A nanobody at the surface of a cupin protein

A histidine lay in a loop of the target, in a patch where nonpolar side chains met an arginine and a tyrosine. That patch was part of the site for a nanobody designed against a cupin domain-containing protein from a Chloroflexota bacterium. All structures here were predicted, and all outcomes computed from their interfaces rather than measured.

The target had this sequence: MPSVRLSDLEPLELIAGVSARIASSENIMLSHVEFDEGCQVPEHRHPNEQCGIVISGRIRFTIAGEEHVVEAGDFFMIPPNEIHSAVAIDGPAVALDIFVPPRSDYLERRNQAFGG

The nanobody began as: QVKLQESGGGLVQPGGSLRLSCASSVPLRGFDYLGWYRQAPGKQRELVAGISSGGSTDYADSVKGRFTISRDDAKNTVFLQMNSLTTEDTAVYYCNAESYYEEAAVQYWGQGTQVTVSS

Residues were numbered sequentially along each chain, without an antibody scheme. In the starting model, the binder's CDR3 covered the histidine, H44, and its surroundings. Binder Y101 lay against target L14, I15, V41, P42, H44 and Y106, and hydrogen-bonded to target R103 and Y106. CDR1 and the binder's amino terminus met the target around A16, G17 and D36 to G38. Each round began from the best design so far and was judged against it.

Round one introduced Y100T+Y101Q in CDR3, and the variant ranked far worse than the start. Binder Y100 had only grazed target L14 and I15, whereas Y101 had been surrounded by target residues. Glutamine can form hydrogen bonds but has no broad aromatic face, so lost packing was a plausible cause. The variant could not be placed reliably, however, and the two substitutions could not be judged separately.

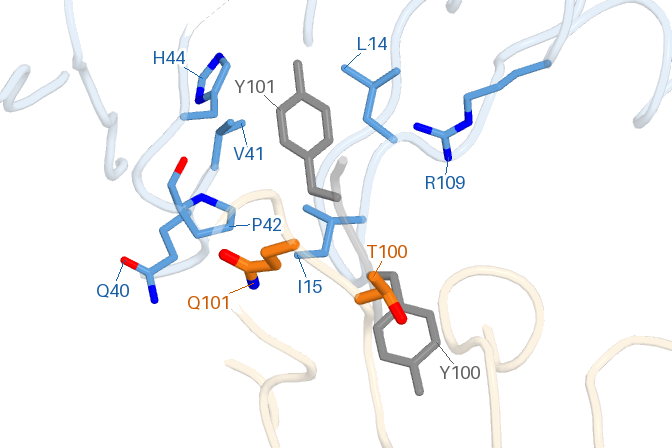
Y100T+Y101Q is overlaid on the earlier pose near target L14, I15, P42 and H44, with old side chains gray, new ones orange and target residues blue. The close-ups each come from a single predicted structure, whose polar contacts are dashed; the text goes by what most predictions agree on, which may be fewer bonds.

Round two, R29P+F31M in CDR1, scored far below the start. Binder R29 had brushed target E13, and F31 had rested against target A16. No dependable binding arrangement emerged for the variant. Proline might have constrained the loop, or flexible methionine might have been a poor substitute for the ring.

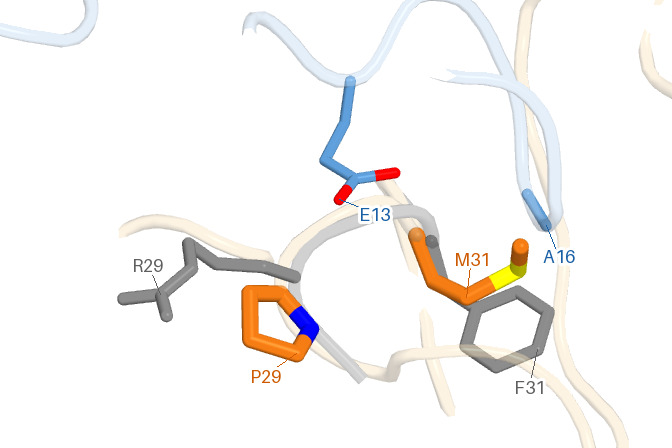
R29P+F31M is laid onto the earlier pose beside target E13 and A16.

With S99M+Y100R in CDR3, round three ranked far worse. Binder S99 had sat against target I15 and hydrogen-bonded to the backbone of A16, while Y100 had made only glancing contact. Methionine is longer than serine and lacks its hydroxyl, which could have spoiled a close polar fit, although the prediction was too uncertain to show new contacts.

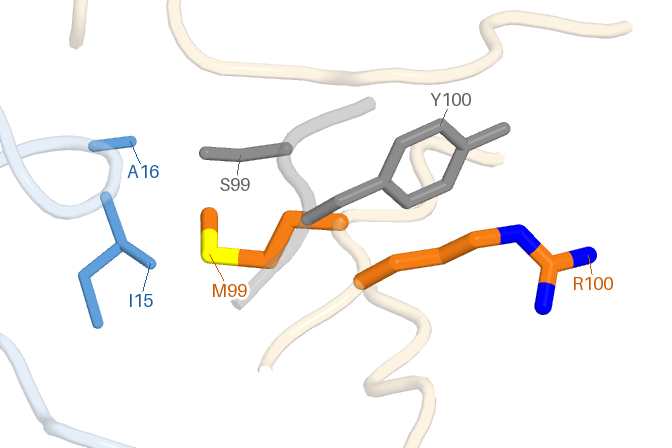
S99M+Y100R is shown with target I15 and A16.

Round four combined E98I+Y100R in CDR3 and ranked better, becoming the best design so far. Binder position 98 had no consistent contact with the target before or after, and R100 skimmed target L14 and I15 much as tyrosine had. The contacts did not explain the gain. Since Y100R was tolerated here, though, S99M became the likelier cause of the previous loss.

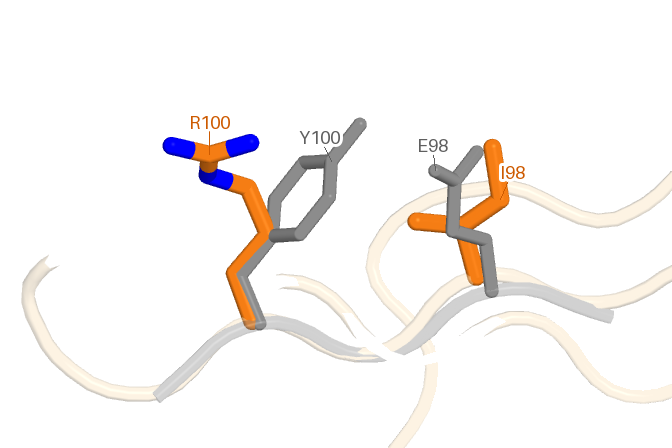
E98I+Y100R is shown with no target residue near enough to draw.

Round five made P27E+Y101R+E102D and scored far below that new design. In CDR1, P27 had scarcely reached target D36. In CDR3, Y101 had retained its packing and hydrogen bonds, and E102 had leaned on target H44 and formed a salt bridge with R103. The variant had no trustworthy placement. One possible reason was that R101 gave up the ring and brought a positive charge toward target R103, but the other substitutions could also have contributed.

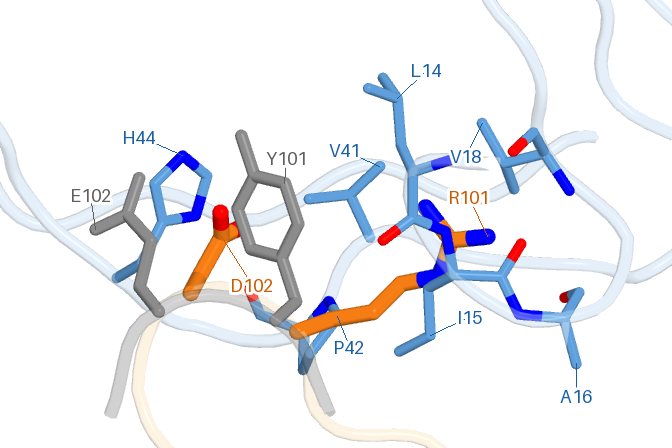
Y101R+E102D is superimposed on the earlier pose near target L14, I15, V41, P42 and H44.

In round six, V26R alone ranked far worse. This CDR1 valine had nestled against target A16 and G17, and with arginine the model found no convincing way to seat the nanobody. Those small target residues offer little besides backbone and a methyl group, a surface that probably suited a compact side chain more than a long, charged one.

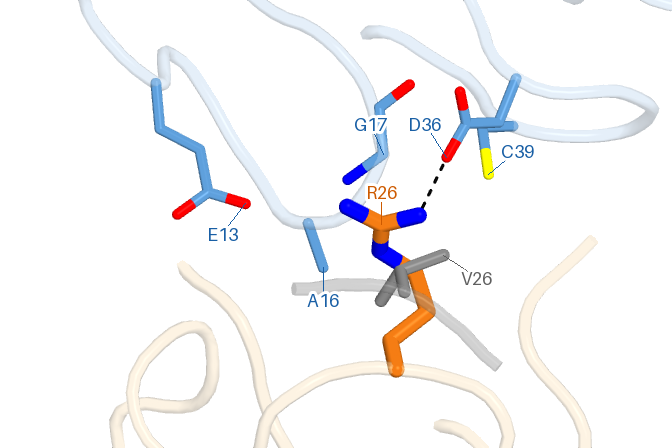
V26R is shown among target E13, A16, G17, D36 and C39.

Round seven brought S52T+E102M+E103D, which scored above the best design so far, and all three were carried forward. Neither binder position 52, in CDR2, nor 103, in CDR3, touched the target steadily in either form. Binder E102 had paired with target R103 but also lain near the negatively charged target D105. Methionine kept the packing on H44 while shedding both the salt bridge and the like-charge encounter. That trade might have been favorable, though it was never tested alone.

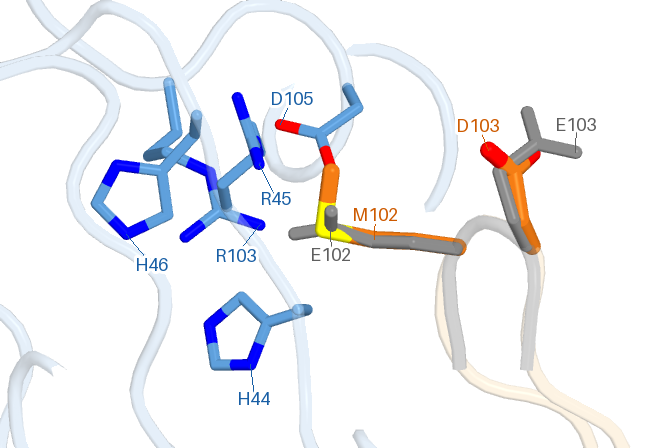
E102M+E103D is shown with target H44, R45, H46, R103 and D105.

A104V, in round eight, ranked better and was kept. This CDR3 position rested on target P42 both before and after. As the only substitution, it could take the credit, and a reasonable reading was that branched valine covered the nonpolar proline ring more fully than alanine had.

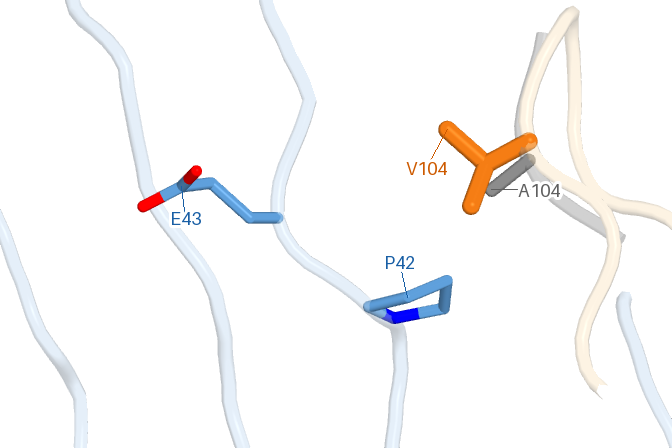
A104V is shown beside target P42 and E43.

Round nine tried R100N+Y101F and ranked worse than the design from round eight. Binder R100 had lightly touched target L14, I15 and R109, whereas asparagine grazed only L14. F101 still lay against target L14, I15, V41, P42 and H44, but lost the packing on Y106 and the hydrogen bonds to R103 and Y106. The missing hydroxyl was a natural suspect, although the change at 100 might have shared the blame.

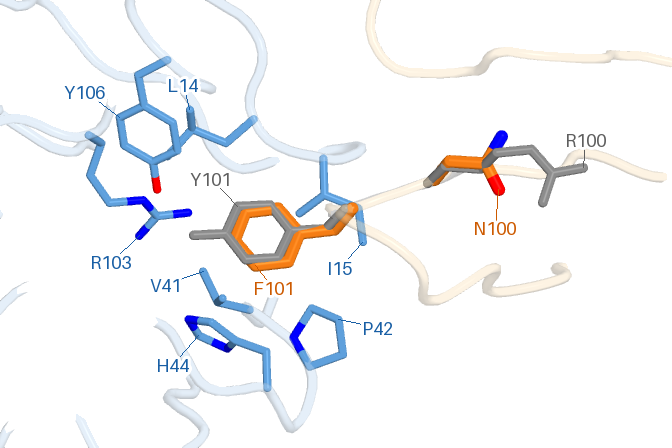
R100N+Y101F is shown with target residues including L14, H44, R103 and Y106.

For round ten the substitutions were G30H+M102S, and the result fell far below the best design so far. G30, in CDR1, had hydrogen-bonded through its backbone to the backbone of target A16, and binder M102 had covered target H44. The new complex was too uncertain to read. Histidine might have obstructed the close approach that glycine allowed, and serine might have been too short to replace methionine's packing.

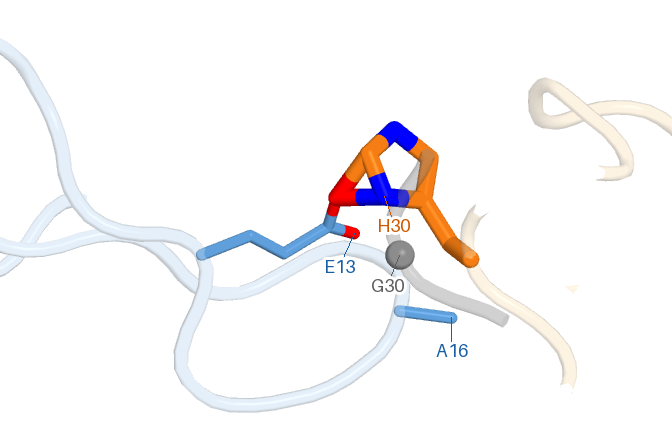
G30H is shown near target E13 and A16.

Round eleven, R100T+Y101F, ranked worse. Of arginine's light contacts, binder T100 kept only the one with target L14. This time F101 packed against all the same residues as tyrosine, including target Y106, yet the hydrogen bonds to target R103 and Y106 were again absent. That strengthened the case for the hydroxyl, with the caution that both phenylalanine variants had also lost R100.

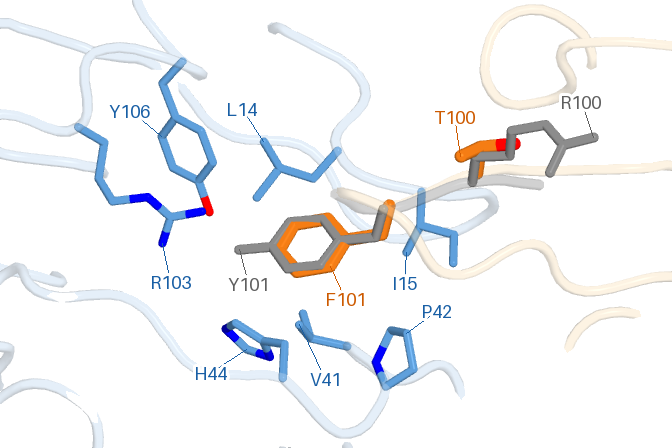
R100T+Y101F is shown with target residues including I15, P42, R103 and Y106.

R29Y+Y101N followed in round twelve and scored far below the best design so far. By then binder R29, itself unchanged, lay against target E13 and formed a salt bridge with it. Tyrosine removed the charge for that pairing, while asparagine at 101 removed the ring that had spanned the patch around target H44. Either loss could have mattered, and no reliable pose was available to distinguish them.

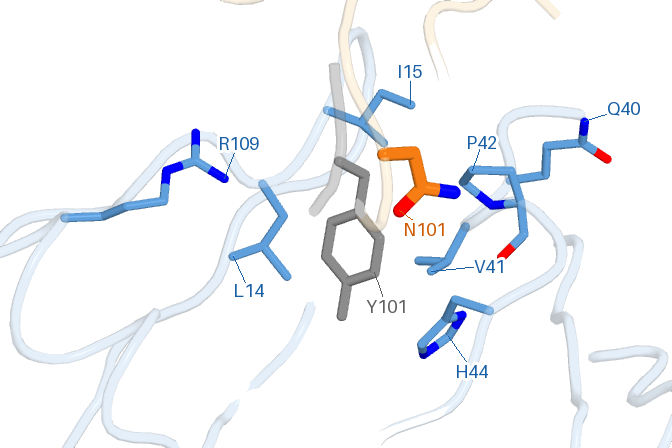
Y101N is overlaid on the earlier pose near target L14, I15, V41, P42 and H44.

Round thirteen placed S99L+V104L in CDR3, and the design ranked far worse. Binder S99 had fitted against target I15 and A16, bonding to the latter's backbone, and V104 had rested on target P42. The variant's position on the target was unresolved. Leucine could not supply serine's side-chain hydrogen bond, and its bulk might have crowded either site.

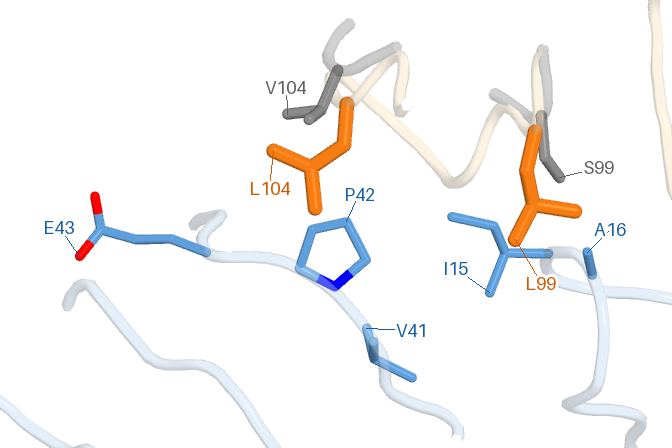
S99L+V104L is laid onto the earlier pose with target I15, A16, V41, P42 and E43.

S99W, in round fourteen, scored far below the best design so far. It replaced the small residue beside target I15 and A16 with a bulky ring system, and again no credible arrangement appeared. Here position 99 was changed alone. Together with the methionine and leucine variants, this suggested a need for serine's small size, its hydrogen bond, or both.

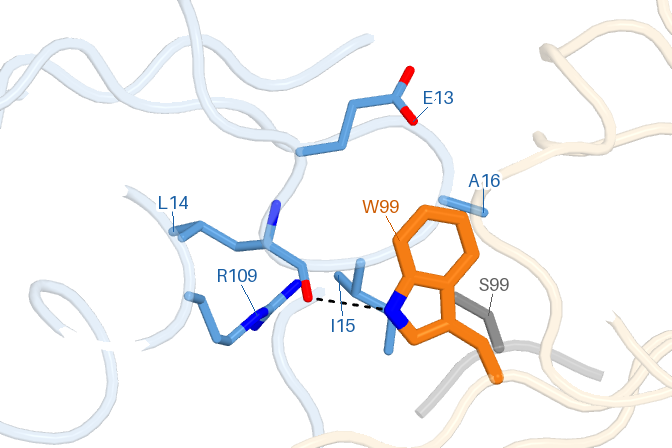
S99W is shown among target E13, L14, I15, A16 and R109.

Round fifteen made V106A in the binder's CDR3 and ranked worse. Valine had pressed against target P42, whereas alanine lost that contact and merely brushed target I15. The shorter side chain apparently left useful nonpolar surface uncovered, echoing in reverse the result at binder position 104.

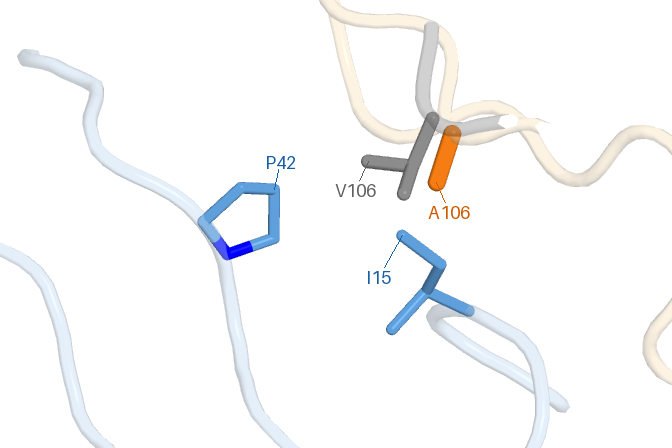
V106A is shown with target I15 and P42.

In round sixteen, Y101W ranked far worse. Tryptophan packed against the same target residues as tyrosine, but hydrogen-bonded to H44 instead of R103 and Y106. Elsewhere, binder V104 lost its contact with target P42. The larger ring seemed to put its polar group in a less useful place and to disturb the neighboring part of the loop.

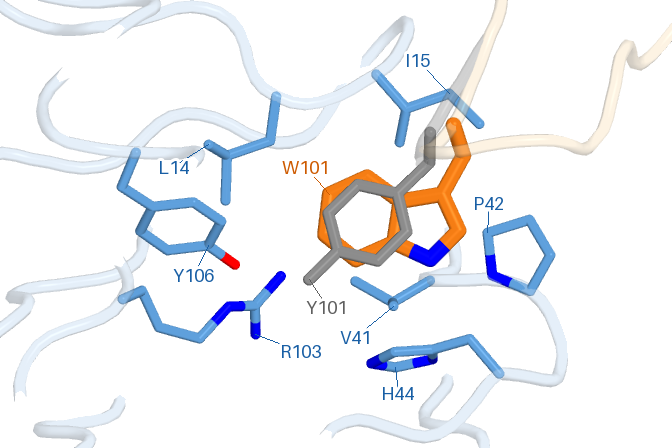
Y101W is shown with target L14, I15, V41, P42, H44, R103 and Y106.

The best design overall was the one from round eight, carrying S52T+E98I+Y100R+E102M+E103D+A104V. It ranked far better than the start, and its interface was predicted with confidence.

Its sequence was: QVKLQESGGGLVQPGGSLRLSCASSVPLRGFDYLGWYRQAPGKQRELVAGITSGGSTDYADSVKGRFTISRDDAKNTVFLQMNSLTTEDTAVYYCNAISRYMDVAVQYWGQGTQVTVSS

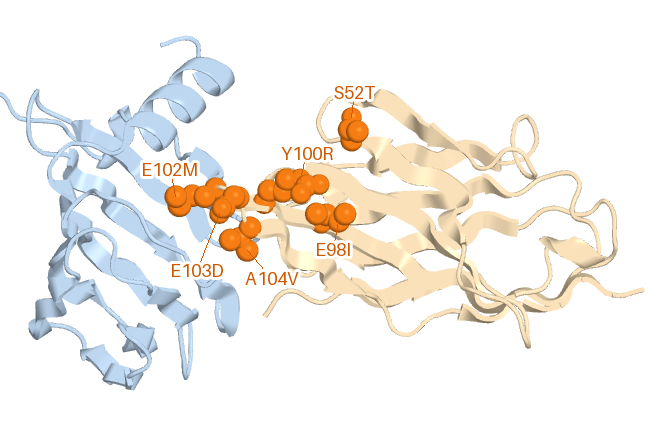
The whole final complex is shown with the target pale blue, the binder pale orange and side chains that differ from the start as orange spheres.

What the predictions favored, above all, was tyrosine at binder position 101, with its ring against the patch around target L14, I15, V41, P42 and H44, and its hydroxyl within reach of target R103 and Y106. Every variant that replaced it ranked worse, even with another aromatic residue. They also favored valines at binder positions 104 and 106 over alanines, to cover target P42. Uncharged methionine at 102 appeared to suit target H44 and the nearby acidic D105, although it arrived together with other substitutions.

Around target A16, the predictions favored a close fit, with a small hydrogen-bonding serine at binder position 99 and a compact valine at 26. The best design also kept binder G30 for backbone pairing, F31 for packing and R29 opposite target E13, though none was tested alone. The changes to avoid, as far as these models showed, were added bulk at 99, a long charged side chain at 26, less coverage of target P42, and any of the tested replacements for the tyrosine at 101.